The target was a RanBD1 domain-containing protein from Oomycota.

Target sequence, possibly a single domain of the protein: SDSPDDDCVFDAEKAKVFEFKKDEKRWADKGLHPLKVLVNKDSKKARILVRNEIGKIVLNSSLYKGMSIKAHETKGKKTGVIVSLQVDGAMTQYLLKVNAAKVDEFTKALEKAAASS

Starting minibinder sequence: MSEEEEEFVRGFLRGQVAKHREAVESGEPVEEVIRKILRNLFEFIDGDPEYFLELARKFRPEIERALRRIEREAQ

Computed backbone of the complex, before any changes:
Amino acid sequence: SDSPDDDCVFDAEKAKVFEFKKDEKRWADKGLHPLKVLVNKDSKKARILVRNEIGKIVLNSSLYKGMSIKAHETKGKKTGVIVSLQVDGAMTQYLLKVNAAKVDEFTKALEKAAASS
Amino acid sequence: MSEEEEEFVRGFLRGQVAKHREAVESGEPVEEVIRKILRNLFEFIDGDPEYFLELARKFRPEIERALRRIEREAQ
Repeated sequence: SDSPDDDCVFDAEKAKVFEFKKDEKRWADKGLHPLKVLVNKDSKKARILVRNEIGKIVLNSSLYKGMSIKAHETKGKKTGVIVSLQVDGAMTQYLLKVNAAKVDEFTKALEKAAASS
Repeated sequence: MSEEEEEFVRGFLRGQVAKHREAVESGEPVEEVIRKILRNLFEFIDGDPEYFLELARKFRPEIERALRRIEREAQ
């Protein structure tokens, strides 16, 4: 959750969230929602938090040291990131599309937050 | 277009077909669903018109076949 115990190190007002369904080789559209990268002030553990408009959790998953953070490119233009996250006990790929102007900031925030976790 | 880019786009389109399955089963015209999917594809590639035309030309027949299959199975 977005709580007073966390520092928000990246904020996108709108992010398109896609979850990869490995058995069907398809990207499931989880919708367009606010996205934050949060770092706990005490433990320094980091997470990605995505909530819908009524506050329901769409994605709430821990970052971890050594995680793969890959820029997603369309004809050489960066449009988001692909990450593997543990969700419900399984490693699942997510495509998180944000405004192109924010992709470098997003990538750097993820790399820094994952490294301190 | 590389094989990796092609497979990524196919994954997106499979997701789009799945997203609209119930609409097609309920009788929404396939042509209207195709337009919605192509509009979402355009946005997915950040509105690049030349690349969009390339992808639409390549994948529209495949999208239509998948949606027509759903339509037939629902009848």

All structures and outcomes described here were computed, and none was confirmed by experiment.

In the first trial, the binder mutation Gly11→Ala ranked far higher than the starting design and became the running best. Before and after, this residue in the first helix formed a backbone-to-backbone hydrogen bond with target Trp27, part of a strand. Alanine favors a helix more than glycine does, so it may have steadied that pairing while adding very little bulk. Binder Lys19 also gained packing against target Asp29.

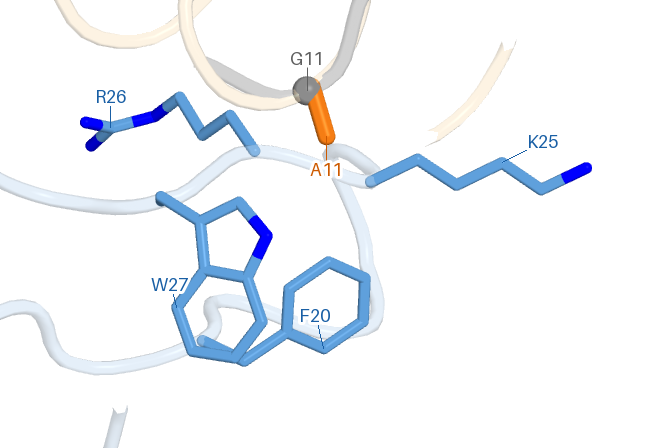
Gly11→Ala is shown near target Phe20, Lys25, Arg26 and Trp27, with the old side chain gray, the new one orange and target residues blue. The close-ups each come from a single predicted structure, whose polar contacts are dashed; the discussion ignores those that don't recur across predictions.

Ala11→Thr, at the same position, was predicted to be very harmful. The complex could no longer be modelled with confidence, leaving no contacts to compare. Threonine branches close to the backbone and suits helices poorly, and either trait could have disturbed the close approach to target Trp27.

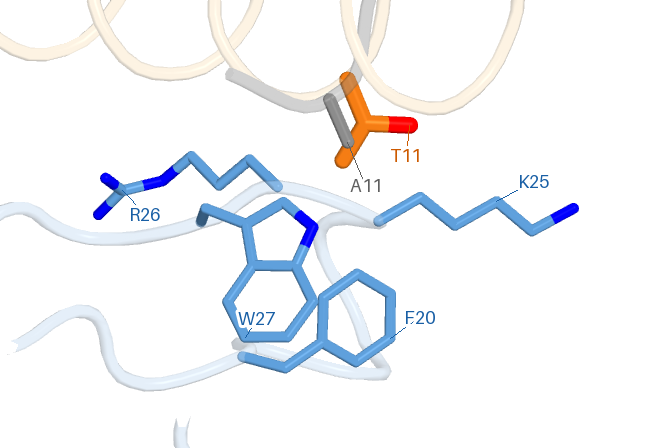
Ala11→Thr is shown near target Phe20, Lys25, Arg26 and Trp27.

With Arg14→Trp, the design ranked far lower than the running best. The binder's arginine had lain against target Lys25 and hydrogen-bonded to its backbone, whereas tryptophan only grazed target Arg26. A rigid ring system apparently could not replace a long, flexible hydrogen-bond donor.

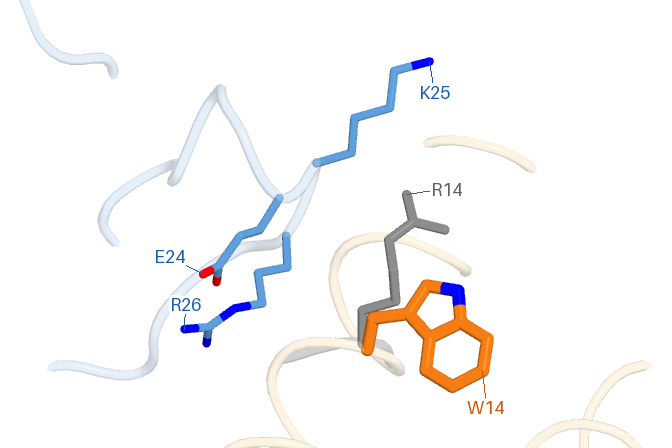
Arg14→Trp is shown with target Glu24, Lys25 and Arg26.

Ala18→Glu was predicted to be helpful and was carried forward. Both residues packed against target Arg26 from the binder's first helix. No salt bridge appeared, but glutamate's longer side chain and negative charge plausibly made it a better neighbor for the arginine.

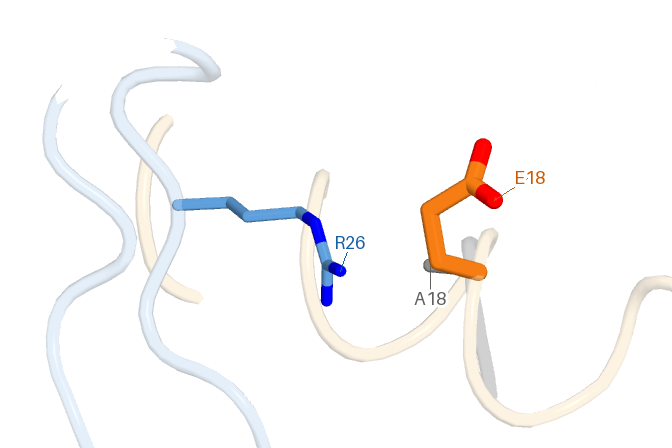
Ala18→Glu is shown beside target Arg26.

The loop mutation Asp46→Ser left the ranking about where it was and was not kept. Aspartate had rested on target Thr79, while serine only brushed that residue and target Lys77. Binder Ala11 also picked up packing against target Trp27. The aspartate's contact seemed dispensable.

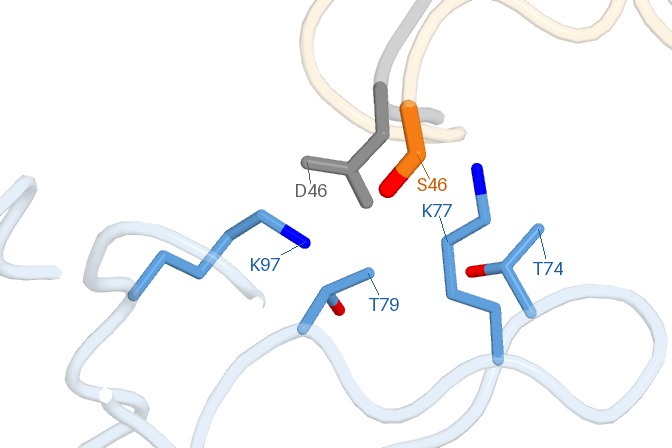
Asp46→Ser is shown with target Thr74, Lys77, Thr79 and Lys97.

Leu55→Val, in the binder's third helix, gave what was expected to be a much weaker binder. Neither residue had a lasting contact with the target, so the interface did not explain the drop. The shorter, branched valine may have unsettled the binder's own fold.

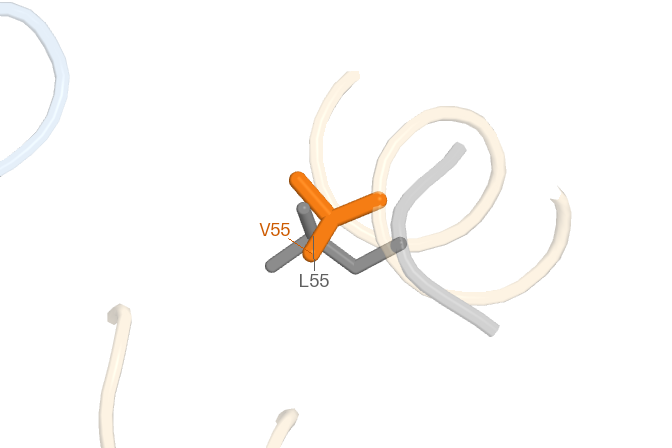
Leu55→Val is shown, with no target residue near enough to draw.

Glu18→Asp ranked lower than the running best. Aspartate kept the packing on target Arg26 and even added a salt bridge to it, so the contacts alone would have suggested a gain. Its poorer fit to a helix, compared with glutamate, may have cost more than the ion pair returned.

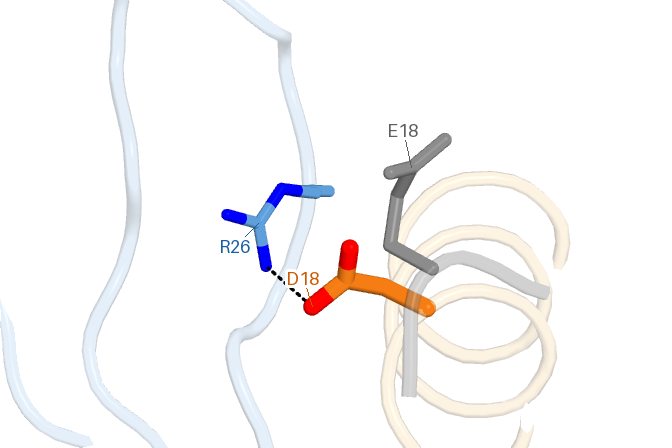
Glu18→Asp is shown beside target Arg26.

Gln16→Phe, in the first helix, was predicted to be harmless but no help, and glutamine stayed. The mutation exchanged a hydrogen bond to target Asp29 for packing on target Phe18. Binder Phe12 gained contact with target Trp27 and Leu95, while binder Phe8 lost Leu95 and binder Lys19 stopped packing on Asp29. These gains and losses appeared to cancel.

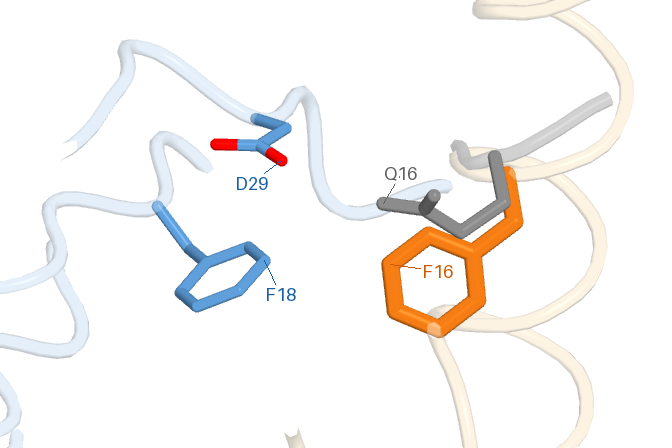
Gln16→Phe is shown with target Phe18 and Asp29.

The next trial, Phe44→Trp, ranked far lower and yielded no reliable model of the complex. From the binder's second helix, phenylalanine had packed against target Phe18, Leu95 and Lys97, with a backbone hydrogen bond to Lys97 as well. This largely nonpolar site probably had no room for the larger ring.

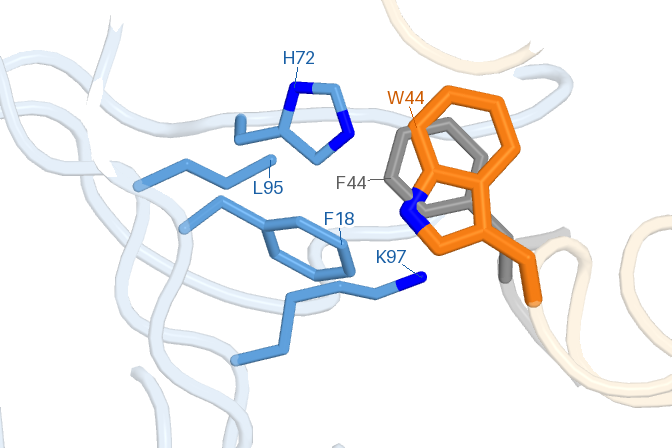
Phe44→Trp is shown with target Phe18, His72, Leu95 and Lys97.

One residue along, Ile45→Lys was predicted to do substantial harm. Lysine still packed on target Thr74, as isoleucine had, so no lost contact accounted for the result. A positive charge may have been unwelcome near target Lys75 and Lys77, or isoleucine may have supported the binder's own packing.

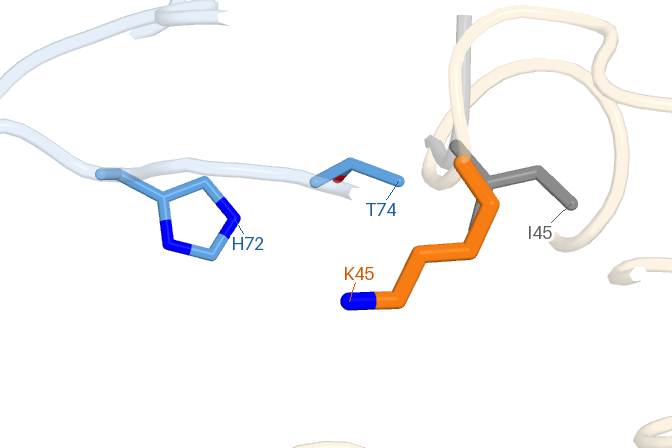
Ile45→Lys is shown with target His72 and Thr74.

The pair Arg14→Asn + Glu43→Tyr ranked far below the running best. Asparagine gave up arginine's packing and hydrogen bond with target Lys25, only skimming the stretch from Glu24 to Arg26. In the second helix, tyrosine lost glutamate's salt bridge to target Lys16 and found no steady partner. Either loss could have mattered, and the trial did not separate them.

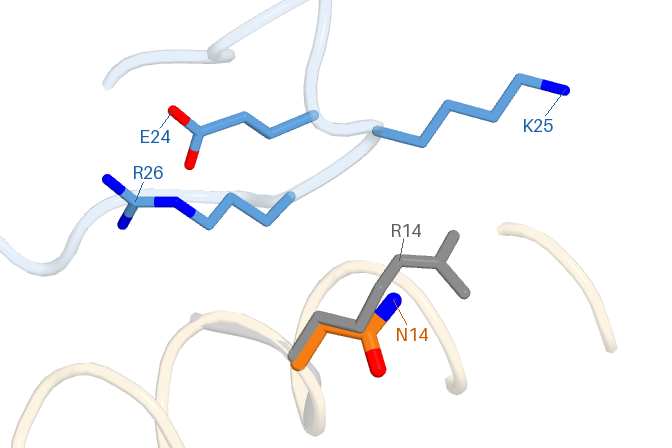
Arg14→Asn is shown with target Glu24, Lys25 and Arg26.

Lys19→Gly produced a design expected to bind more weakly. Lysine had both packed against target Asp29 and formed a salt bridge with it, while glycine made no lasting contact. Binder Gln16 also lost its hydrogen bond to Asp29. The cost probably reflected this lost hold on the aspartate, perhaps along with a more flexible first helix.

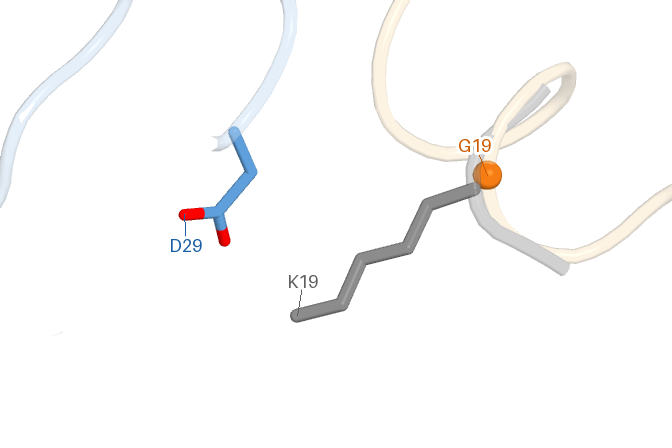
Lys19→Gly is shown near target Asp29.

For Lys19→Arg, the predicted harm was larger still. Arginine preserved the salt bridge to target Asp29 but not the packing, and the hydrogen bond from binder Gln16 again disappeared. Positive charge alone was evidently not enough. The broad arginine tip may have fitted badly, though the contacts did not explain why it fared worse than glycine.

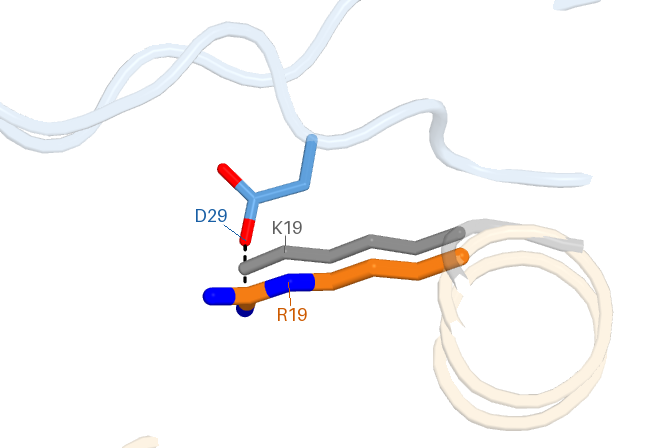
Lys19→Arg is shown beside target Asp29.

Together, Glu3→Ala + Ile34→Leu made little difference to the ranking and were not retained. These positions, in the binder's first and second helices, had no steady contact with the target before or after, which fitted the neutral result.

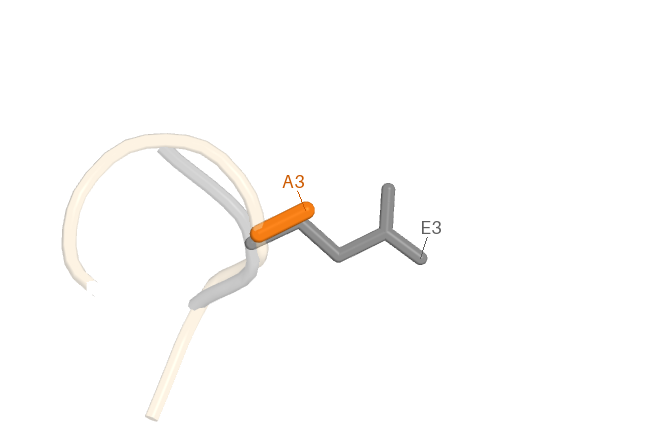
Glu3→Ala is shown, with no target residue within drawing distance.

Phe12→Tyr + His20→Tyr ranked higher, and both mutations entered the running best. Tyr12 packed on target Phe18 just as phenylalanine had, while position 20, farther along the first helix, stayed clear of the target. The contacts offered no explanation for the gain, and neither mutation could be credited alone.

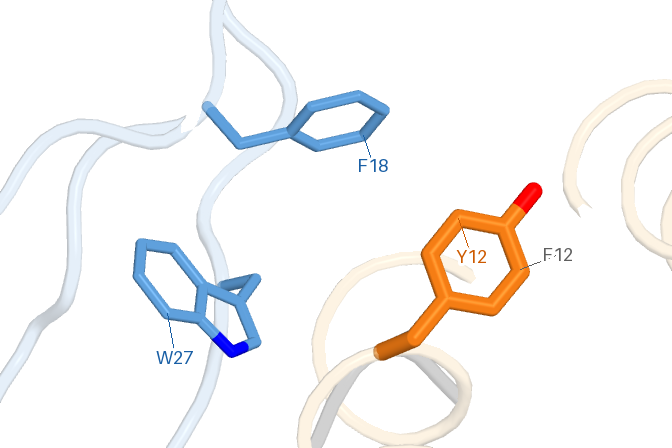
Phe12→Tyr is shown with target Phe18 and Trp27.

Ala11→Trp was expected to weaken binding greatly, and no trustworthy arrangement of the complex emerged. Alanine had sat close enough to target Trp27 for their backbones to hydrogen-bond. Taken with the threonine result, this suggested that the position had space for little more than a methyl group.

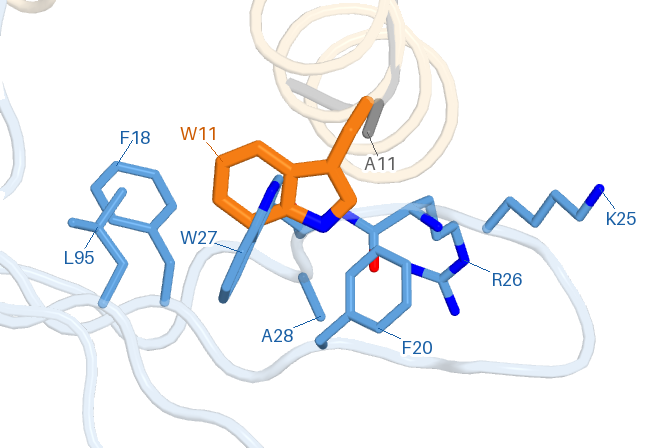
Ala11→Trp is laid onto the earlier design's pose, among target Phe18, Phe20, Lys25, Arg26, Trp27, Ala28 and Leu95.

The combination Glu18→Asp + Glu54→Met ranked lower than the running best. Aspartate again added a salt bridge to its packing on target Arg26. In the third helix, methionine lost the faint contact that glutamate had made with target Lys75. Since Glu18→Asp had already lowered the ranking by itself, it could have explained this result, leaving the effect of Met54 uncertain.

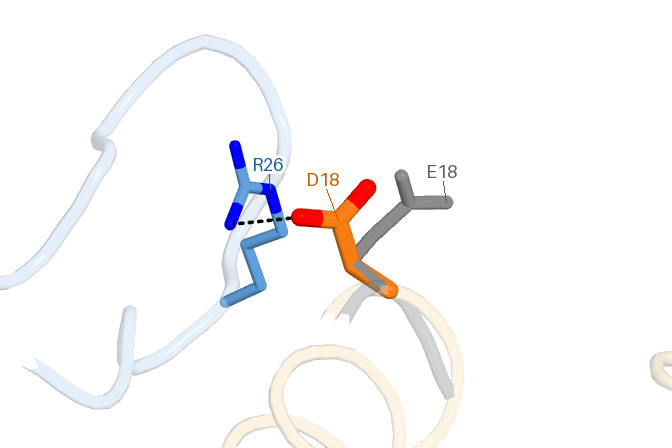
Glu18→Asp, from the paired trial, is shown with target Arg26.

Gln16→Tyr was predicted to be strongly harmful. Tyrosine kept a hydrogen bond to target Asp29 and also packed against it, but contacts elsewhere gave way. Binder Phe8 left target Ile82, binder Lys19 stopped packing on Asp29, and binder Glu43 lost its salt bridge to target Lys16. Bulk alone seemed an unlikely cause, since phenylalanine had been tolerated. The hydroxyl's pairing with Asp29 may have shifted the binder, or the Tyr12 and Tyr20 acquired since then may have changed what fitted.

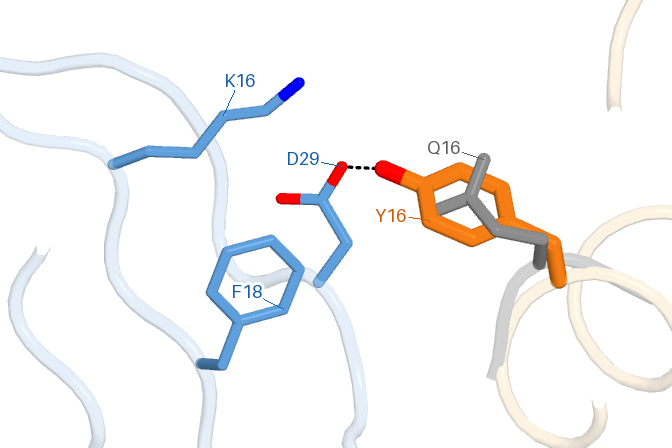
Gln16→Tyr is shown with target Lys16, Phe18 and Asp29.

Asn40→Asp, in the second helix, gave what was expected to be a stronger binder and was kept. Asparagine had made no steady contact, and aspartate brought a negative charge near the equally negative target Asp29. Binder Gln16 lost its hydrogen bond to Asp29, and binder Asp46 its packing on target Thr79. None of this explained the improvement, which may have arisen within the binder itself.

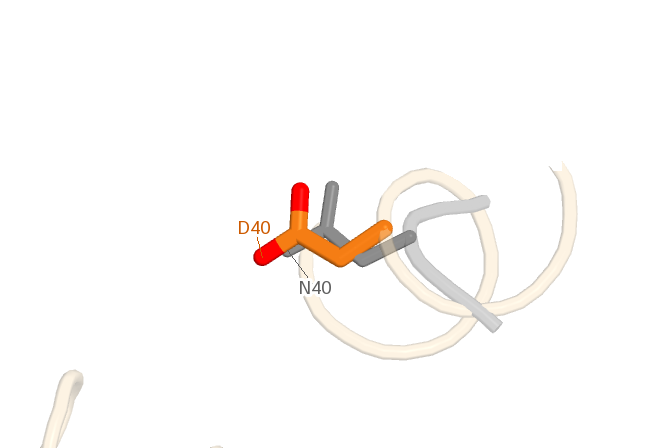
Asn40→Asp is shown, with no target residue close enough to be drawn.

That design was the best overall. It carried Gly11→Ala + Phe12→Tyr + Ala18→Glu + His20→Tyr + Asn40→Asp, ranked far higher than the start, and had a confidently predicted interface.

Final minibinder sequence: MSEEEEEFVRAYLRGQVEKYREAVESGEPVEEVIRKILRDLFEFIDGDPEYFLELARKFRPEIERALRRIEREAQ

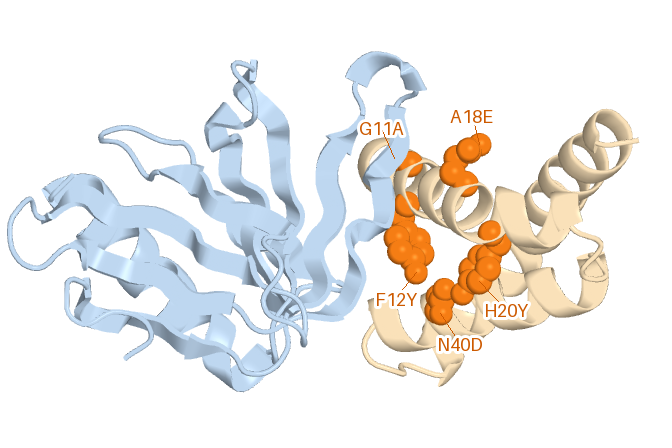
The final complex is shown with the target pale blue, the binder pale orange and the side chains that differ from the start as orange spheres.

Overall, the predictions favored a binder that laid aromatic rings on the target's strands and brought a helix close enough to pair with the backbone of target Trp27. Alanine served best at that close approach, binder position 11. Binder Phe8 covered target Trp27, His72 and Leu95, binder Tyr12 lay on target Phe18, and binder Phe44 sat against target Phe18, Leu95 and Lys97. Binder Ile45 and Tyr51 extended the packing to target Thr74, with Tyr51 also reaching Lys75, although Phe8 and Tyr51 were never varied.

Around these residues, the predictions favored long, charged side chains on the binder: arginine at 14 for the backbone of target Lys25, glutamate at 18 against target Arg26, and lysine at 19 for target Asp29. Binder Glu43 paired with target Lys16 but was never tested alone. The changes to avoid were threonine or tryptophan at 11, tryptophan at 14 or 44, tyrosine at 16, aspartate at 18, glycine or arginine at 19, lysine at 45 and, away from the interface, valine at 55. Keeping a charge or adding a salt bridge did not ensure a higher ranking, and the size and shape of each side chain appeared to matter at least as much.